Side-chain replacements in a nanobody directed at a bacterial WYL domain-containing protein

The target sequence is: MSSSQHRHDRLAQRLTFIITQLFKGETLSLKGLAQEFNVSVRTLQRDFNERLIYLDLDYKAGCYWLAKSQRFFRTDKDILQFASMTSMVPFFPSLDRKLISVLLDSEEAPPYLIYHEAPQHSPSLFGAFAVLTQAIIDKRCIQFLYCDTTVKGIAPYKLIYFDGHWYFCGVKVRNKTIQVFYLKEMSDVFVTQHTFIKQQEVEQLIQQPQFIMALPHFHYIKTLMMSS

The starting nanobody sequence is: EVQLVESGGGTVQPGGSLRLSCEVSGTISIINFTGWDRQAPGKQRELVATIFRTDILKYADSVKGRFAISRDKDKNTVYLEMNNLKPEDTAVYYCDVLYFDRELGALGLSWGQGTQVTVSS

Structure prediction before any mutation:
Amino acid sequence: MSSSQHRHDRLAQRLTFIITQLFKGETLSLKGLAQEFNVSVRTLQRDFNERLIYLDLDYKAGCYWLAKSQRFFRTDKDILQFASMTSMVPFFPSLDRKLISVLLDSEEAPPYLIYHEAPQHSPSLFGAFAVLTQAIIDKRCIQFLYCDTTVKGIAPYKLIYFDGHWYFCGVKVRNKTIQVFYLKEMSDVFVTQHTFIKQQEVEQLIQQPQFIMALPHFHYIKTLMMSS
Amino acid sequence: EVQLVESGGGTVQPGGSLRLSCEVSGTISIINFTGWDRQAPGKQRELVATIFRTDILKYADSVKGRFAISRDKDKNTVYLEMNNLKPEDTAVYYCDVLYFDRELGALGLSWGQGTQVTVSS
């Protein structure tokens, strides 16, 4: 009978819509869904409580949404990893669970003020920083415009922040030379189809103190060279 | 562009000496530093010695007092004098140079193919 087929089609469409909206982060009203699909609130309660029982849902005042446990959470390990990556660990006598809870308390201002000089202009969410980040992760060669010159055949390795500036470090594939560019002067970053294999010696060289400490002199040396 | 030619490697007995040379040539810009690093099989590449444009010298703790880095500015050559060599000094030694590339307006870091140093007991 076509009535039974129509019920299964309508059920599948309704459940698909509900699941899609929940994973987009939407809060779903029982009354709103009842009007949308022309079904009773009881039918929707069966949907949420029986058919979708495998989802971890929160409920309040006639609305459902995905529980926090299915979205995102942080562990103490993740927080300590971030502190280590940003070189914050040495600032404190002990970066333990008690101190972390004081630092992350959203209800009270912490008793500490740590000041870092940020770059004059933050990188754009969708600009060169984002494109380079993805290219480094995907191990894909790039080309870009730098100071009105087109640079091609670069294997991207690292974005480095030091002393108020972002730098981009890559390898010229043709001759295996590490090249360092000032991120602010890069534009039109294009990710090519060519992939590369990261070389361990490059990773090690760009992390050495003498290399990192030379980066601020970049601008000074550039000024001297341009004046002659 | 910039080329590096390393020489002076070889096999010596413990307590022996070697002198490594690194000649830098090609399109010359301002050199920020020249140095040596090394890599033993199965180990990470490690810094050995650096000489900066300012003539500041930097050594790894493991080679202080035994190795000396020096420079001949007229020949664009950097030397590594290695004395009292130990089996743990066995590695491929690479010369590297950090320079400013005038044409690009960027920094370049280049290194050579390396020279083998073997200290056999």

Residues are numbered sequentially along each chain, without an antibody numbering scheme. The target site combines strands with a largely hydrophobic helical surface. Nanobody CDR3 runs along the strand edge, pairing its backbone with target I178 and V180, and reaches the helical residues F211, F218, I221 and M225. CDR1 and CDR2 meet target Q210, while the framework lies against target V202, Q204 and L205. Every structure described here, and every gain, loss or lack of change, is a computational estimate rather than a measurement. Each design is made from, and compared with, the current lead, initially the starting nanobody.

The first design, F33V with A106K, is strongly disfavored by the calculation. In the lead, F33 of CDR1 rests on target Q210 and F211, and A106 of CDR3 on target F181. The variant cannot be placed reliably, so its contacts are unknown. Losing a ring and setting a long, charged chain beside a phenylalanine are both plausible costs.

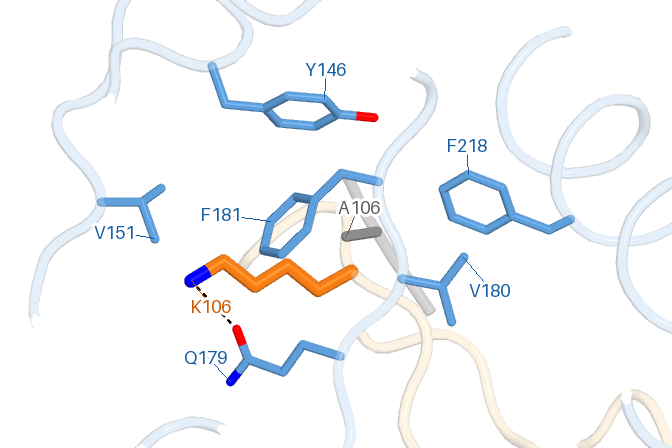
A106K near target Y146, F181 and F218; in the close-ups, old side chains are gray, new ones orange and target residues blue. Only one of the repeated predictions is pictured each time, with dashes for its possible hydrogen bonds; the discussion ignores those that don't recur across predictions.

With L109N and S110V in CDR3, the nanobody is predicted to bind much more weakly. L109 pairs its backbone with target I178 and packs against I178, L205 and F211, while S110 hydrogen bonds to target T177. No dependable pose emerges. Asparagine probably suits this greasy patch poorly, and valine lacks the serine hydroxyl.

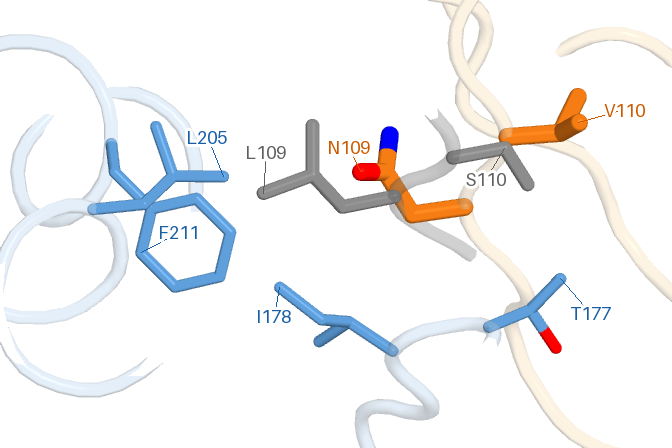
L109N and S110V with target T177, I178, L205 and F211.

The calculation favors N32Q with G108A, and this design becomes the current lead. Position 32 in CDR1 still only grazes target H217 and I221, while A108 in CDR3 adds a faint contact with target Q179 to those with T177 and I178. Nanobody T50 gains packing on target Q210 and L104 on target Q179, although nanobody Q44 leaves target Q204. Alanine may steady the strand-pairing segment, but neither replacement can be credited alone.

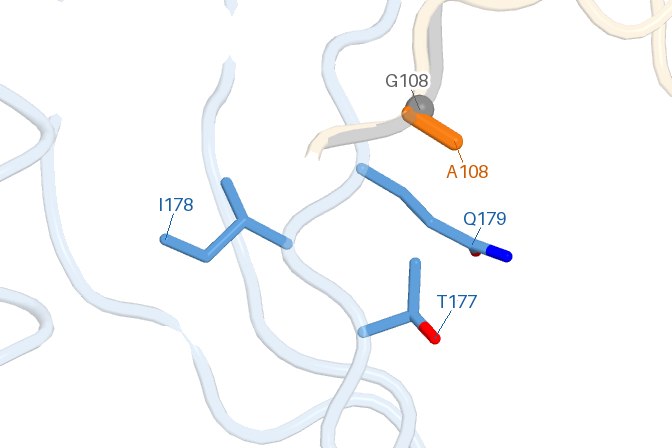
G108A beside target T177, I178 and Q179.

F33I combined with D96N is predicted to bind far more weakly. I33 keeps target Q210 but loses F211, suggesting that a branched aliphatic chain cannot stand in for the ring. D96, at the base of CDR3, only brushes target L205, and N96 has no persistent contact.

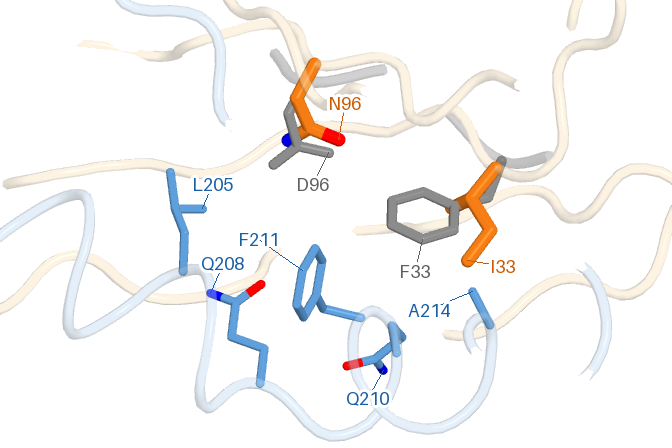
F33I and D96N with target L205, Q210 and F211.

Predicted binding is essentially unchanged by L104I and L107F. I104 covers target Q179 and F181 as leucine does. F107 retains the backbone bond to target V180 and the packing on V180 and F218, and also reaches H217 and I221. The larger ring appears to fit, but its extra contacts bring the pair no advantage.

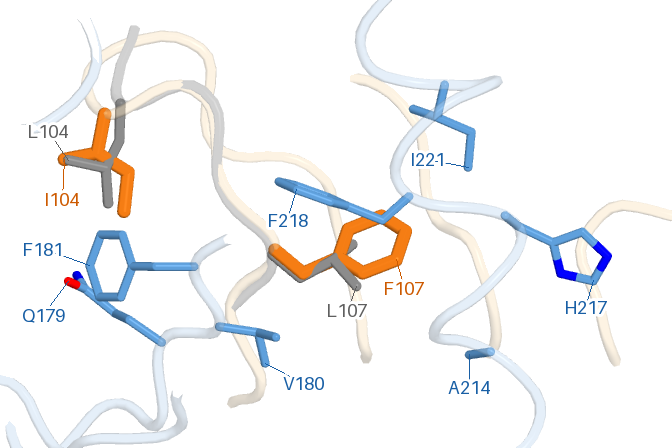
L107F and L104I with target V180, F181, H217, F218 and I221.

The pairing of F33Y and R102D is neutral in the calculation. Y33 preserves the contacts with target Q210 and F211 and adds A214. In CDR3, the shorter D102 scarcely reaches target M225, on which arginine packs. Both replacements may be harmless, or a small gain may offset a small loss.

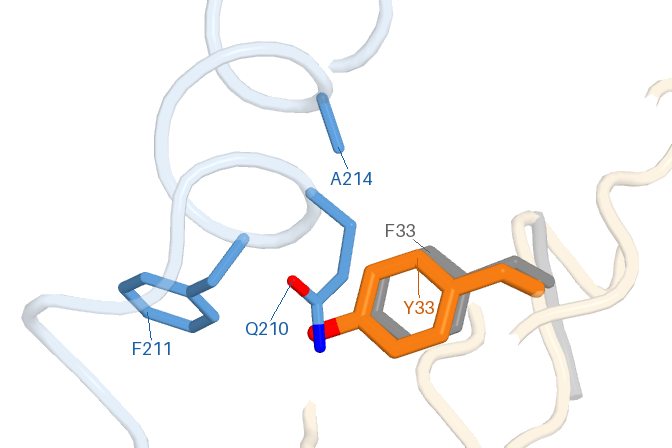
F33Y beside target Q210, F211 and A214.

A design carrying D96E and L109P is heavily disfavored by the calculation and yields no reliable complex. D96 has only its marginal contact with target L205, whereas L109 pairs with the target strand at I178. Proline has no backbone NH and fits poorly in a strand, making it the likelier cause.

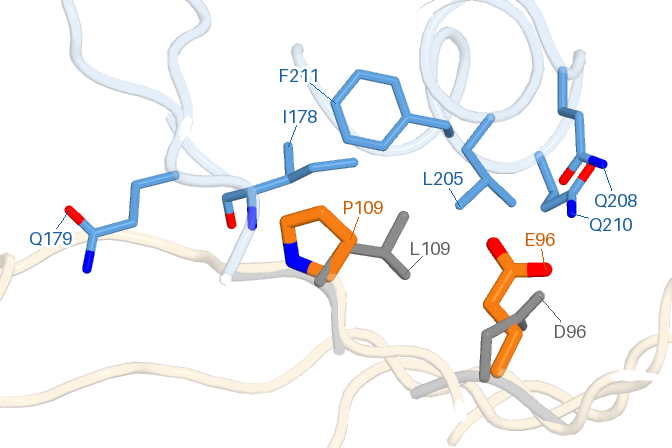
L109P and D96E, laid onto the earlier design's pose, near target I178, L205 and F211.

D96V together with R102V is also predicted to bind much more weakly. V102 still packs on target M225, while V96 makes no lasting contact. Framework W111 loses target E201 and V202, which may reflect a shift at the base of CDR3, but the contacts at the replaced positions do not explain so large a decline.

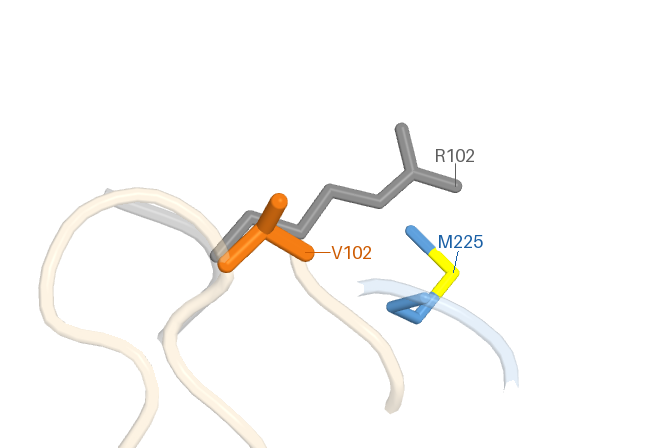
R102V beside target M225.

For D96N with L109Y, the calculation finds no appreciable difference. N96 again lacks a stable contact. Y109 keeps the backbone bond to target I178 and the packing on I178, L205 and F211, and adds a hydrogen bond to target Q208. The patch thus seems to accept a ring. Since D96N is tolerated here, suspicion for the earlier decline with F33I falls mainly on the isoleucine.

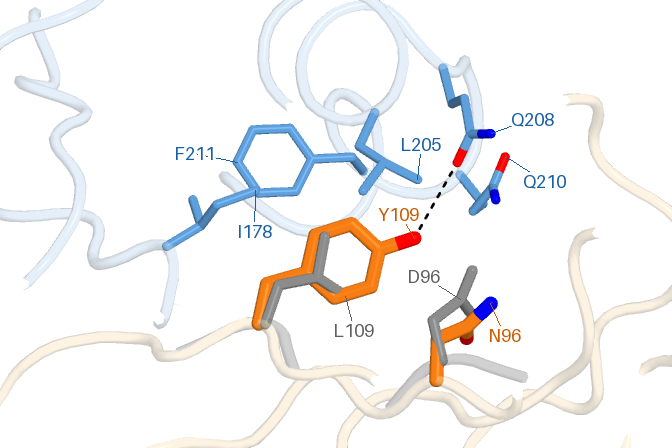
L109Y and D96N with target I178, L205, Q208 and F211.

The design with F33N and L107I is predicted to bind more weakly. N33 loses target F211 and barely reaches Q210. I107 maintains the backbone bond to target V180 and packs on V180, L215 and F218. With position 107 still well engaged, the missing ring at 33 is the more plausible explanation.

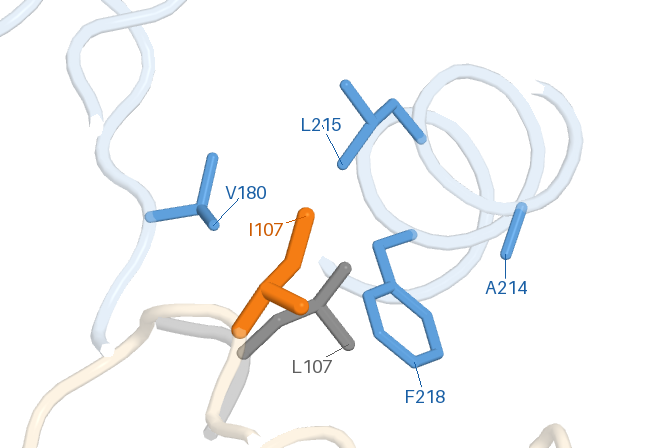
L107I among target V180, L215 and F218.

Combining L104F with L109I is strongly disfavored by the calculation. The lead's leucines cover target Q179 and F181 from position 104, and target I178, L205 and F211 from position 109, but the variant has no trustworthy pose. Phenylalanine may crowd the strand face, or isoleucine, which branches next to the backbone, may fit worse than leucine or tyrosine.

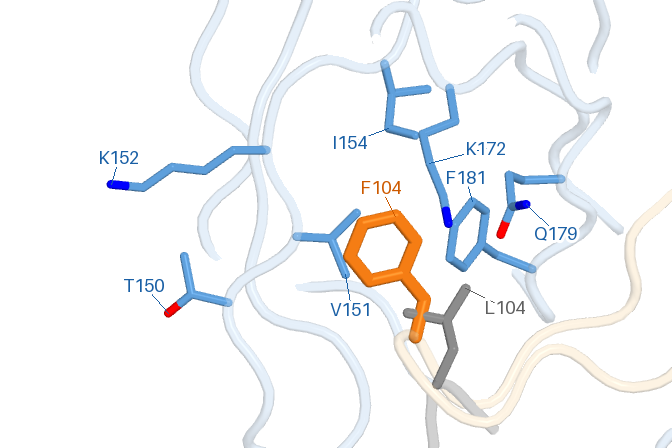
L104F near target V151, Q179 and F181.

I30L with F33Y is predicted to bind more tightly and is adopted as the current lead. In CDR1, position 30 moves its packing from target M225 to I221, while Y33 holds target Q210 and F211 as phenylalanine did. Leucine may seat the loop better on the helix. F33Y was neutral alongside R102D, which points toward I30L without isolating it.

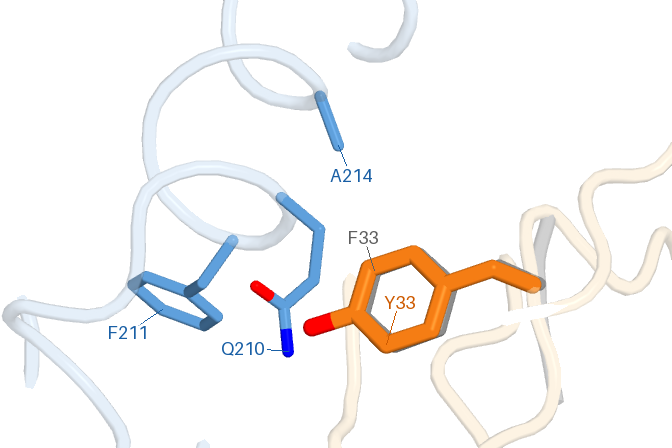
F33Y with target Q210, F211 and A214.

Q32L and K58L together are favored by the calculation, and both are carried forward in a new lead. L32 packs on target H217 and I221, which glutamine only skimmed. In CDR2, L58 settles on target P209 and Q210, where lysine had no consistent contact. Both replacements plausibly bury more nonpolar surface. Framework R45 also gains a salt bridge with target E201, although L109 loses target L205 and W111 loses target V202.

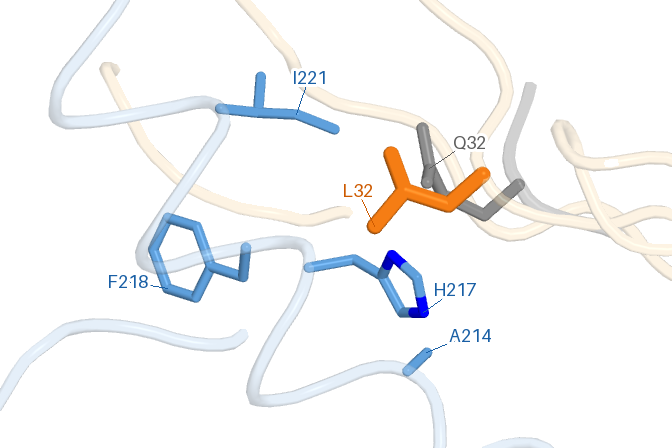
Q32L beside target H217, F218 and I221.

D96E with F100W leaves predicted binding about where it was. E96 hydrogen bonds to target Q210, which aspartate only approaches. W100 retains the packing of F100 on target F218, I221, K222 and M225 but loses M226, and nanobody R102 no longer packs on M225. Either ring seems able to cover this helical face. The tolerance of D96E also supports proline as the problem in the earlier L109P design.

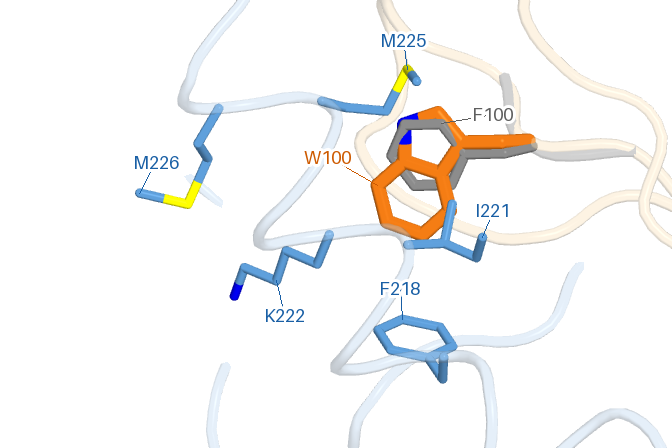
F100W against target F218, I221, K222, M225 and M226.

The calculation neither favors nor disfavors L32Q with G105K. Q32 keeps target I221 but gives up H217. K105 in CDR3 preserves glycine's backbone bond to target Y146, loses that to K222, and packs on target C147 and M226. Either this compensates for removing L32, or K58L supplied much of the preceding gain.

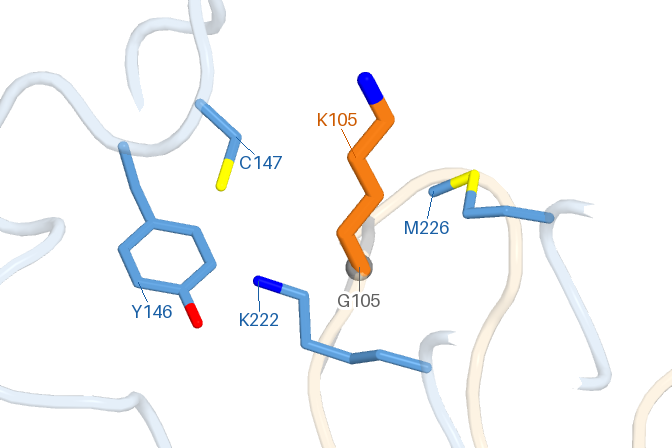
G105K with target Y146, C147, K222 and M226.

L32F with A108N is predicted to bind about as tightly as the current lead. F32 adds target F218 to the contacts with H217 and I221. N108 packs on target T177 and hydrogen bonds to Q179, both only lightly touched by alanine. These positions appear to have room for larger side chains, without evident benefit.

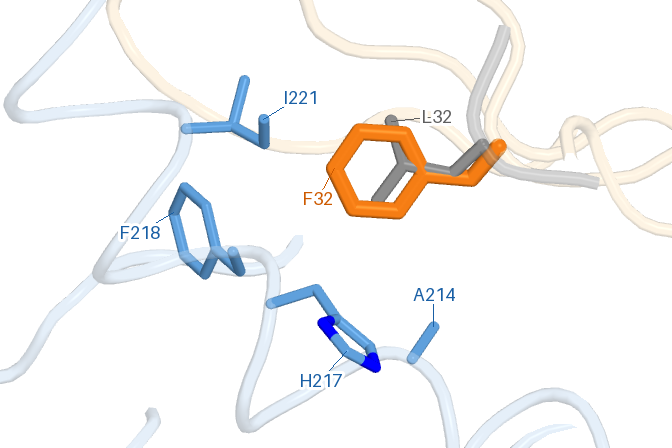
L32F near target H217, F218 and I221.

The best design overall is therefore the lead established by Q32L and K58L. It differs from the start by I30L, N32L, F33Y, K58L and G108A, has a confidently modelled interface, and is predicted to bind far more tightly than the starting nanobody.

Its sequence is: EVQLVESGGGTVQPGGSLRLSCEVSGTISLILYTGWDRQAPGKQRELVATIFRTDILLYADSVKGRFAISRDKDKNTVYLEMNNLKPEDTAVYYCDVLYFDRELGALALSWGQGTQVTVSS

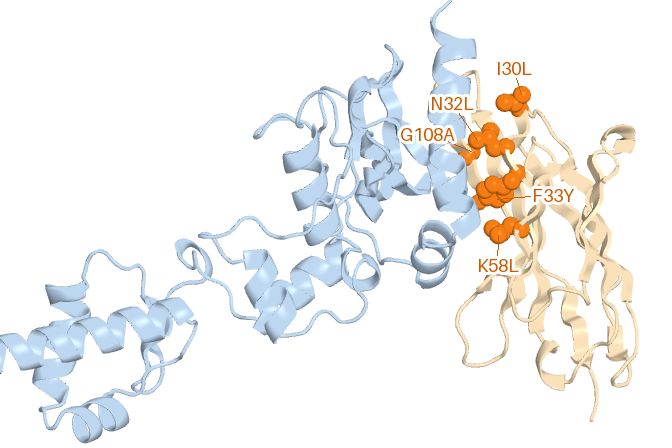
The final complex, with the target pale blue, the nanobody pale orange and side chains that differ from the start shown as orange spheres.

Against this target, the predictions favor a CDR3 that pairs its backbone with the strand edge, flanked by hydrophobic side chains. Nanobody position 109 suits leucine or tyrosine over target I178 and F211, and position 107 leucine or phenylalanine between target V180 and F218. Aromatic rings are preferred at 33, against target Q210 and F211, and fit well at 100, along the helix from target F218 to M225. The favored designs add leucines at 30, 32 and 58 and alanine at 108, while further bulk or hydrogen bonds bring no clear gain. The predictions argue most consistently against losing the ring at 33 and against proline, asparagine or isoleucine at 109. A106K, S110V, L104F, D96V and R102V also warrant caution, although each of these unfavorable replacements appears only with a partner that may share the blame.